The target was a type II toxin-antitoxin system RelE/ParE family toxin from Actinomycetota.

Target sequence: MTERRDVRVSAQFFEDLDRQLDTERGHNGEPSAIDFQSIELIEIVEWFATDFDSLPPVFDGRSDYRVLIKNGILVRAMRVVGVLASDGAIELVGLDLDLRMGWD

Starting nanobody, numbered sequentially along the chain: EVQLVESGGGLVQAGGSLRLSCAASGFNIAFSDNGWYRQAPGKQRVVVASISVLGGITYPDSVKGRFTISRDNAKNTVYLQMNSLKPEDTAVYYCAKTLKIHGRTQEHWGQGTQVTVSS

The predicted pose of the binder on its target:
Amino acid sequence: MTERRDVRVSAQFFEDLDRQLDTERGHNGEPSAIDFQSIELIEIVEWFATDFDSLPPVFDGRSDYRVLIKNGILVRAMRVVGVLASDGAIELVGLDLDLRMGWD
Amino acid sequence: EVQLVESGGGLVQAGGSLRLSCAASGFNIAFSDNGWYRQAPGKQRVVVASISVLGGITYPDSVKGRFTISRDNAKNTVYLQMNSLKPEDTAVYYCAKTLKIHGRTQEHWGQGTQVTVSS
Repeated sequence: MTERRDVRVSAQFFEDLDRQLDTERGHNGEPSAIDFQSIELIEIVEWFATDFDSLPPVFDGRSDYRVLIKNGILVRAMRVVGVLASDGAIELVGLDLDLRMGWD
Repeated sequence: EVQLVESGGGLVQAGGSLRLSCAASGFNIAFSDNGWYRQAPGKQRVVVASISVLGGITYPDSVKGRFTISRDNAKNTVYLQMNSLKPEDTAVYYCAKTLKIHGRTQEHWGQGTQVTVSS
């Protein structure tokens, strides 16, 4: 494992989050955006801080955009895109959530 | 460069079947949303199948039960199996992929493949 990288969370990442989760917990147990930030985002940041080079690249022939796809703790699944910035930090720039129950 | 190339179109009798393929290059289909769309003469392009990166599959009622979207990540290829074809299915079929990053949806489209269903 390489040294830790700094991770920044972009405004666009938070806009993605706020579009998909409400500020309050749902009546059916849906997490709030704050719940996500307190639990899921901490793990996401750890993945990108410590394991960025192991994440698969999004585009062929370039290694700066990488993707994390995983099951969540509070959500069914997520896809997170991070990019290596020129200063060596990772910037989180895309978030998709799957909140579905029983779609299969 | 991101490219999508459709194949497998052609002329088929009503009740027949076709399998369309969408070969992708320049990106990994496993990390984006993928879909099949069609455009009949004089009509707008409409979705006929979608598969999200996170596993959701949807179809409009007009094709549900007859069309099946799938993907083969090892071949970087998305498929559309079309069964019980009707003349109303005649159209140019396009595959597309989408990815939202930096707050923007990036769309890439193939050139299309013609499907003609004769009675």

All structures and binding changes here were computed, not measured.

## Variant 1: L54->K

L54->K in the binder's CDR2 likely made a far poorer binder than the starting design. The leucine had rested against the target's strand residues A77, M78, D96, L97 and D98. With lysine, the complex could not be modelled reliably. Despite the nearby aspartates, this site probably needed nonpolar packing more than a positive charge. The starting sequence remained the working design.

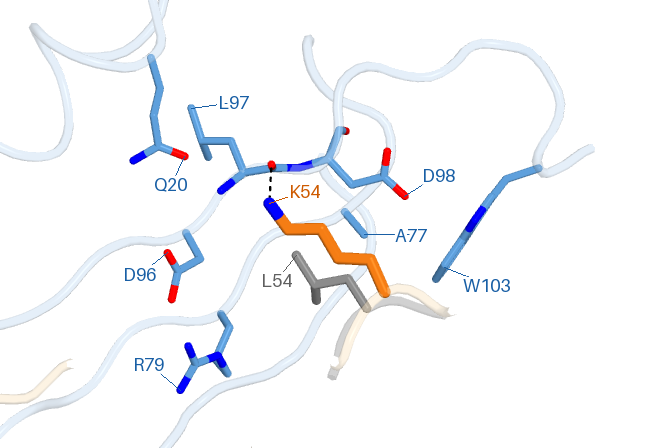
L54->K, with the old side chain in gray, the new one in orange, and target residues including A77, R79 and D96 to D98 in blue. The close-ups each come from a single predicted structure, whose polar contacts are dashed; a bond that most other predictions lack is treated as absent in the text.

## Variant 2: F31->V

With F31->V in CDR1, the binder was predicted to outperform the working design. Valine kept the packing against target P56, V67 and I69 and the backbone hydrogen bond to R79, and it added V58. Nearby, binder F27 settled against target V58 and F59, and binder N28 gained a hydrogen bond to the target's P57 backbone. The smaller side chain may have let the loop sit closer. The swap was carried forward.

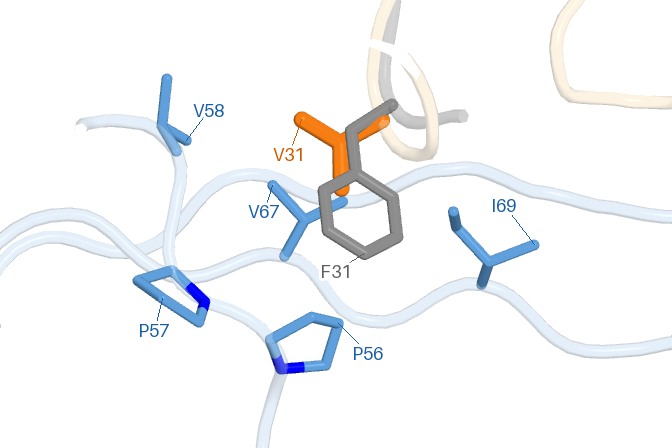
F31->V beside target P56, P57, V58, V67 and I69.

## Variant 3: V31->F/T98->S

Per the model, V31->F/T98->S probably impaired recognition of the target. Restoring phenylalanine cost position 31 its contact with target V58, and binder N28 lost its hydrogen bonds to target P57 and V58. In CDR3, T98 had only grazed target R79, and serine made no lasting contact. The pattern largely reversed variant 2, though the serine may also have contributed. Neither swap was kept.

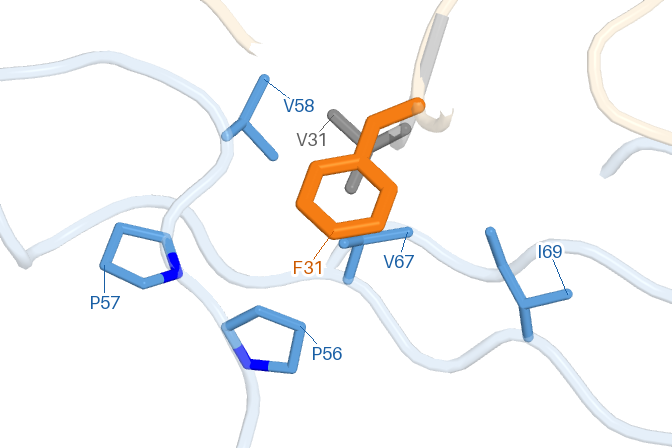
V31->F beside target P56, V58, V67 and I69.

## Variant 4: F27->Y/V31->S

After F27->Y/V31->S, the binder was expected to hold the target much more loosely than the working design did. Tyrosine only skimmed target V58 and F59, where phenylalanine had packed. Serine retained target V58 and the backbone bond to R79 but lost P56, V67 and I69. A small polar group plausibly suited that nonpolar patch poorly, although the two effects could not be separated. Both swaps were dropped.

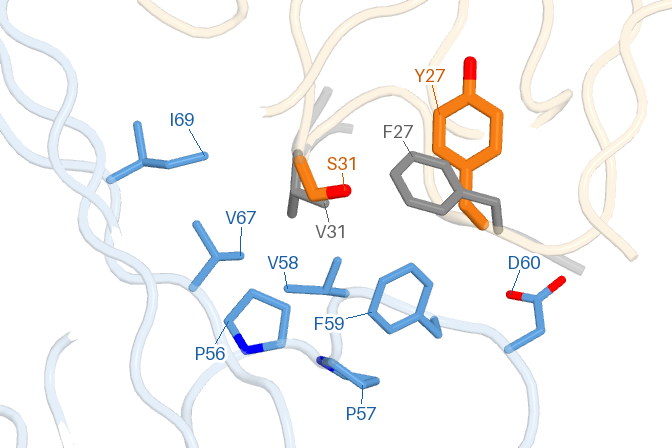
F27->Y/V31->S with target P56 to D60, V67 and I69.

## Variant 5: F27->V/T98->R

F27->V/T98->R likely gave a poorer binder than the working design and was set aside. Valine made only glancing contact with target V58, F59 and D60. Arginine found no stable partner, where threonine had brushed target R79. Either the lost packing or a positive charge near R79 could have been responsible.

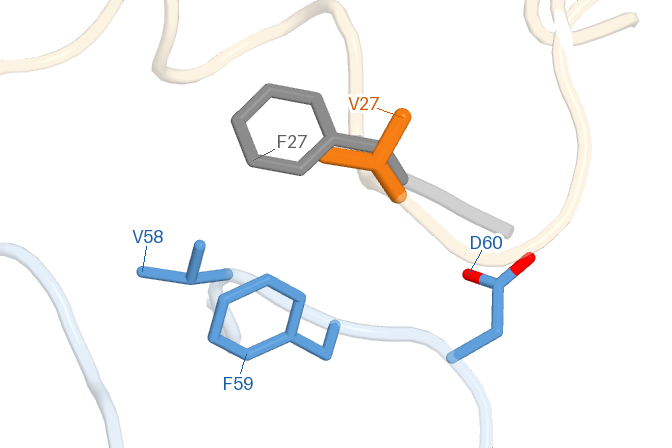
F27->V beside target V58, F59 and D60.

## Variant 6: N28->L

With N28->L in place, the modelled binder underperformed the working design. The CDR1 asparagine had hydrogen-bonded to the backbone of target P57, while its own backbone paired with target V58. Leucine, whose side chain cannot form hydrogen bonds, lost both interactions. The amide probably helped hold the two loops in register, and N28 stayed.

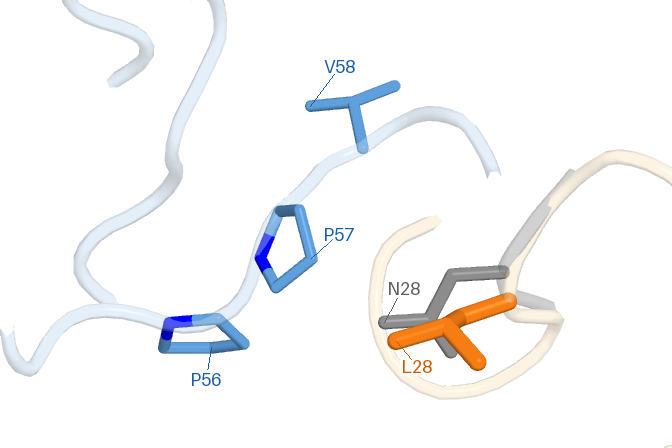
N28->L beside target P56, P57 and V58.

## Variant 7: G55->Y

The model indicated that G55->Y in CDR2 probably enhanced recognition. Glycine had scarcely reached target R100. Tyrosine lay against target D98 and R100 and hydrogen-bonded to the L97 backbone. These additions apparently outweighed the loss of packing between binder V53 and target R79. Y55 joined V31 in the working design.

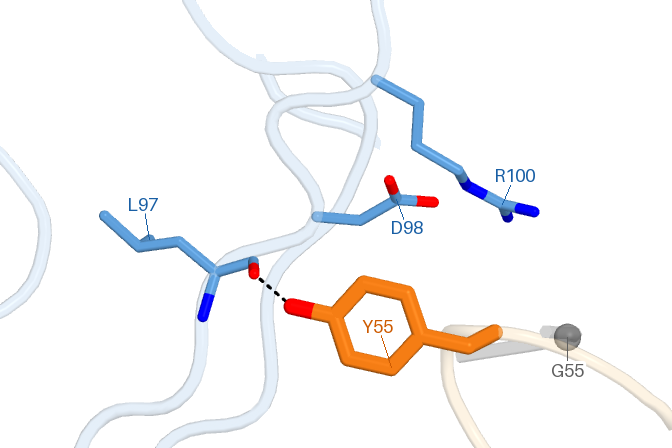
G55->Y beside target L97, D98 and R100.

## Variant 8: F27->R

After F27->R, the predicted hold on the target was far looser than the working design's. Packing against target F59 gave way to marginal contact, and binder G26 lost its backbone pairing with target D60. Binder V31 also traded target V58 for I69. The long, charged side chain may have disturbed how CDR1 sat on this largely nonpolar stretch. The swap was rejected.

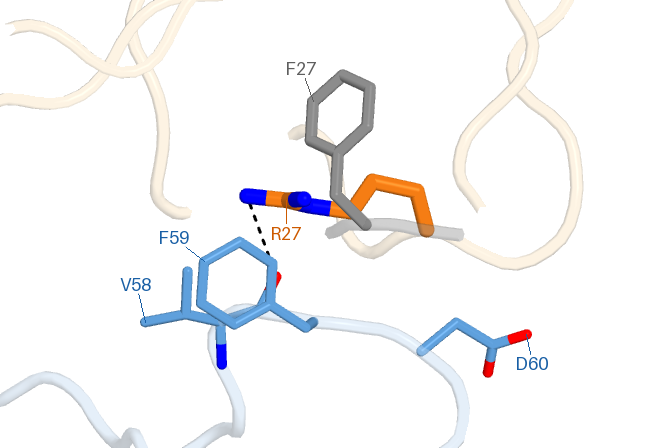
F27->R beside target V58, F59 and D60.

## Variant 9: D33->T

D33->T in CDR1 likely produced a much poorer binder than the working design. Aspartate had formed a salt bridge with target R79, which the neutral threonine hardly contacted. No other contact changed, suggesting that the charge pair itself mattered greatly. D33 was retained.

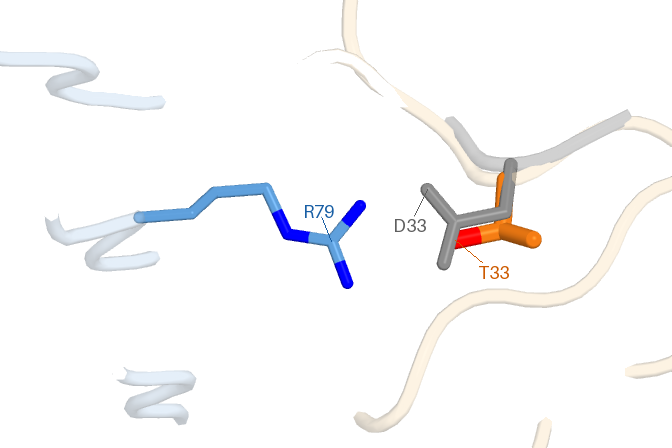
D33->T beside target R79.

## Variant 10: V31->F/D33->Y

With V31->F/D33->Y in place, the binder was predicted to fall far short of the working design. No dependable binding arrangement emerged, so the new contacts were unknown. The swaps removed the charge that paired with target R79 and put a ring where valine had fitted against target P56, V58 and V67. Earlier variants made both plausible liabilities, and neither was kept.

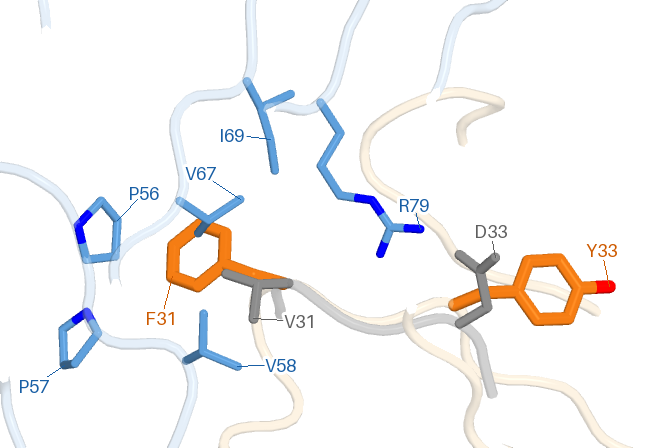
V31->F/D33->Y with target P56, V58, V67, I69 and R79.

## Variant 11: K100->R/I101->F

Per the model, K100->R/I101->F in CDR3 probably improved recognition. Arginine preserved the salt bridge to D16 on the target's helix and added packing against target R19, despite their like charges. Phenylalanine kept isoleucine's contacts with target Y65 and V81 and extended to F59 and V93, apparently filling the hydrophobic surface more fully. Elsewhere, binder V31 exchanged target V58 for I69, and binder Y55 shifted its packing from target R100 to L97. Neither swap could be credited alone, and both entered the working design.

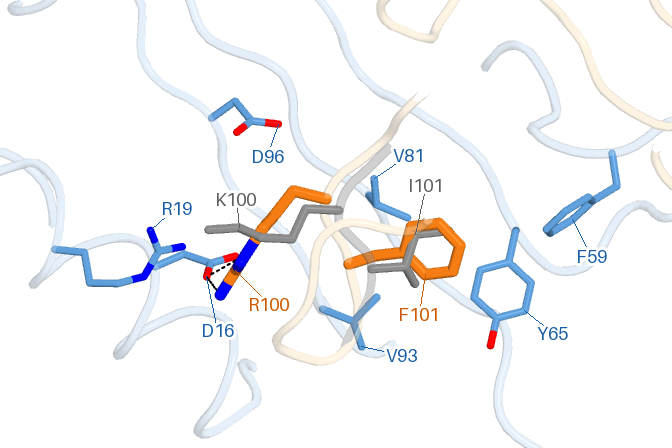
K100->R/I101->F with target D16, R19, F59, Y65, V81 and V93.

## Variant 12: L54->T/F101->K

After L54->T/F101->K, the binder was computed to grip the target far more weakly than the working design did. Its placement was too uncertain to assign contacts. Binder L54 had covered the target's strands around A77 and L97, and F101 the patch around target Y65 and V81. Making both positions polar probably undermined hydrophobic anchoring, and the pair was discarded.

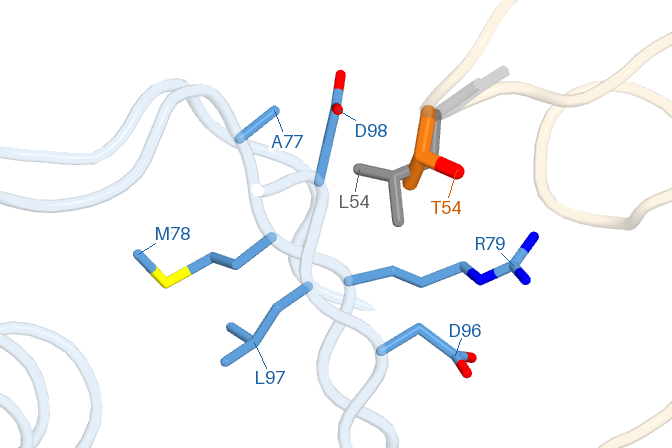
L54->T, laid onto the earlier design's pose, with target A77 to R79 and D96 to D98.

## Variant 13: F27->N/G103->R

F27->N/G103->R likely left the binder on par with the working design. Asparagine gave up the packing against target F59, and binder G26 lost a hydrogen bond to target D60. In CDR3, the new arginine leaned on target Q12 and formed a salt bridge with E15, while binder H102 gained hydrogen bonds to Q12. Gains and losses may have cancelled, or each may have mattered little. The working design was unchanged.

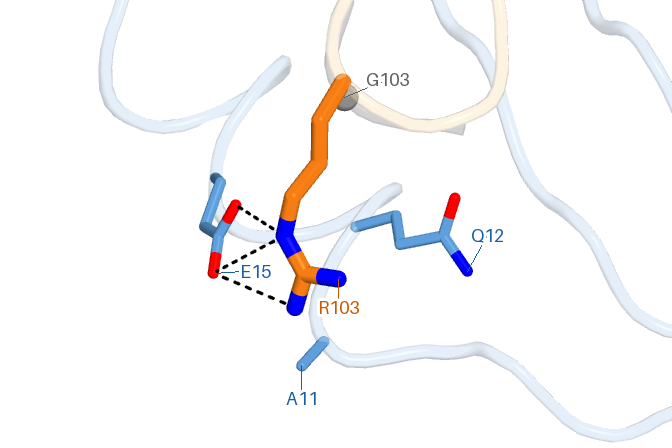
G103->R beside target A11, Q12 and E15.

## Variant 14: F27->I

With F27->I in place, the binder matched the working design in the predictions. Isoleucine only brushed target V58, F59 and D60, so the ring's packing against F59 appeared dispensable in this background. The large penalty for arginine therefore probably involved more than removal of the ring. The swap was not adopted.

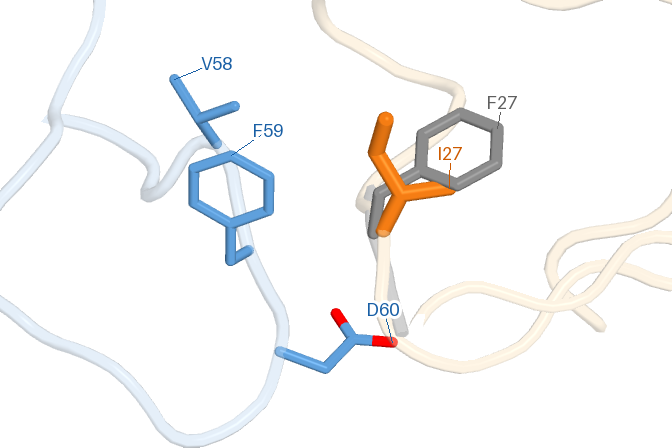
F27->I beside target V58, F59 and D60.

## Variant 15: Y55->F/L99->W

According to the model, Y55->F/L99->W probably impaired recognition severely. Phenylalanine still lay against target L97 and D98, but the hydrogen bonds to target L97 and R100 were gone, and binder L54 lost target D98. In CDR3, tryptophan met target F59 in place of leucine's partners V58, R79 and V81. The missing hydroxyl, the bulkier ring or both could explain the drop. Neither swap was kept.

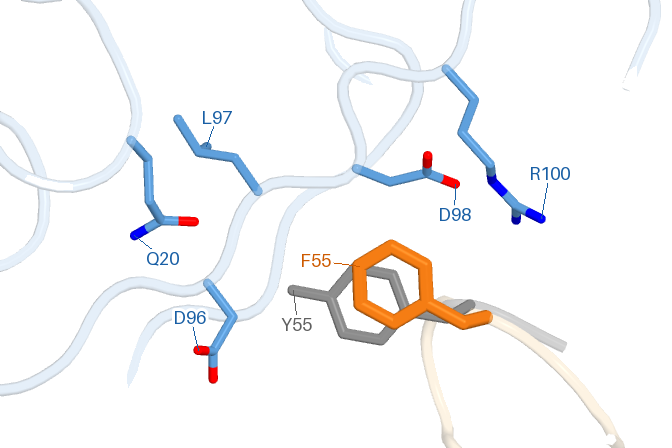
Y55->F beside target Q20, D96, L97, D98 and R100.

## Variant 16: G26->K

After G26->K, the binder was expected to hold the target about as tightly as the working design did. Lysine preserved the backbone pairing with target D60, lost the other hydrogen bond to it and formed no salt bridge. This position seemed to act mainly through its backbone. Glycine stayed.

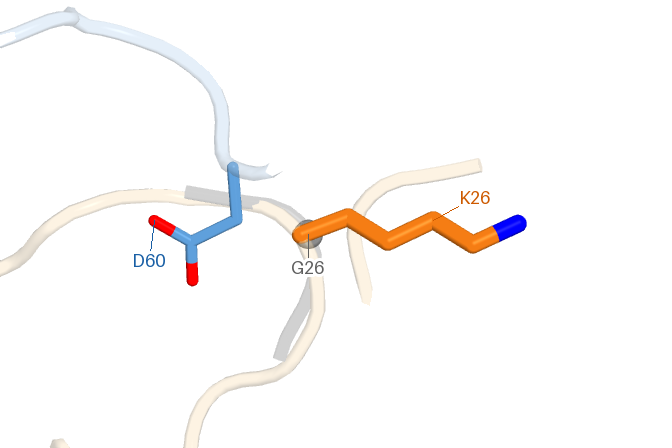
G26->K beside target D60.

## Variant 17: F101->L

F101->L likely made a poorer binder than the working design. Leucine reached target Y65 and V81 but not F59 or V93, much like the original isoleucine. This single swap suggested that the ring's broader coverage was useful in itself, and F101 remained.

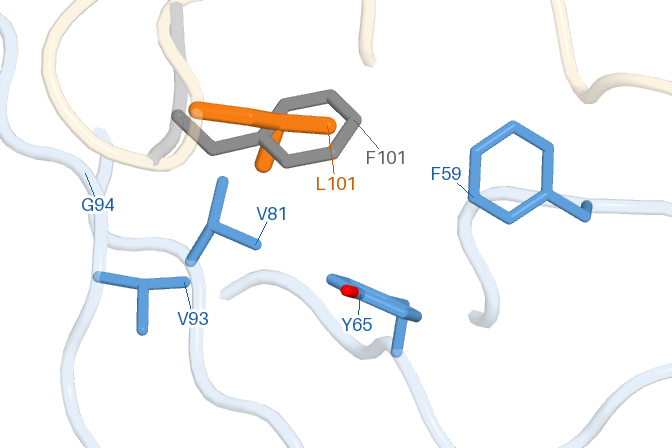
F101->L beside target F59, Y65, V81 and V93.

## Variant 18: G56->M/H102->Y

With G56->M/H102->Y in place, the binder was predicted to underperform the working design. Methionine in CDR2 added packing against target R100 and W103. Tyrosine kept the backbone pairing with target V93 and reached V83, but lost histidine's hydrogen bond to target Y65. Binder Y55 also lost its packing against target L97. These losses may have outweighed the extra packing, but the contacts did not settle the cause. Both swaps were dropped.

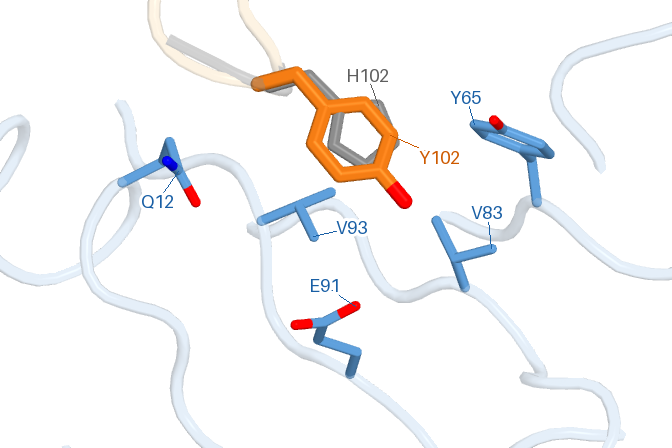
H102->Y beside target Y65, V83 and V93.

## Final design

The best design was variant 11, carrying F31->V/G55->Y/K100->R/I101->F. It was predicted to bind far better than the start, with a confidently modelled interface.

Final sequence: EVQLVESGGGLVQAGGSLRLSCAASGFNIAVSDNGWYRQAPGKQRVVVASISVLYGITYPDSVKGRFTISRDNAKNTVYLQMNSLKPEDTAVYYCAKTLRFHGRTQEHWGQGTQVTVSS

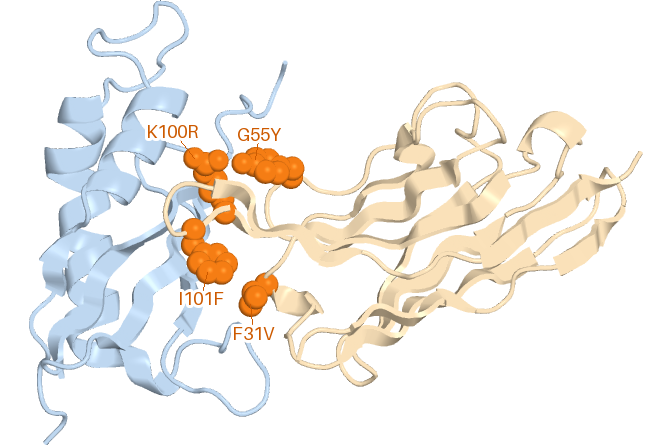
The whole final complex, with the target in pale blue, the binder in pale orange and side chains that differ from the start as orange spheres.

In CDR1, the predictions favored a compact nonpolar residue at 31 against target P56, V67 and I69, an asparagine at 28 bonded to the target's backbone, and an aspartate at 33 paired with target R79. In CDR2, they favored leucine at 54 across the target's strands and tyrosine at 55 beside target L97 and D98.

In CDR3, they preferred an aromatic ring at 101 spanning target F59, Y65, V81 and V93. Leucine at 99, a positive residue at 100 facing target D16, and a hydrogen-bonding histidine at 102 completed the interface, though these positions were changed only in paired swaps.

Binder position 26 tolerated lysine and 27 tolerated isoleucine, without predicted gain. The predictions argued against arginine at 27, a bulky ring at 31, polar or charged replacements for the hydrophobic anchors, and giving up the hydrogen bonds at 28 or the salt bridge at 33.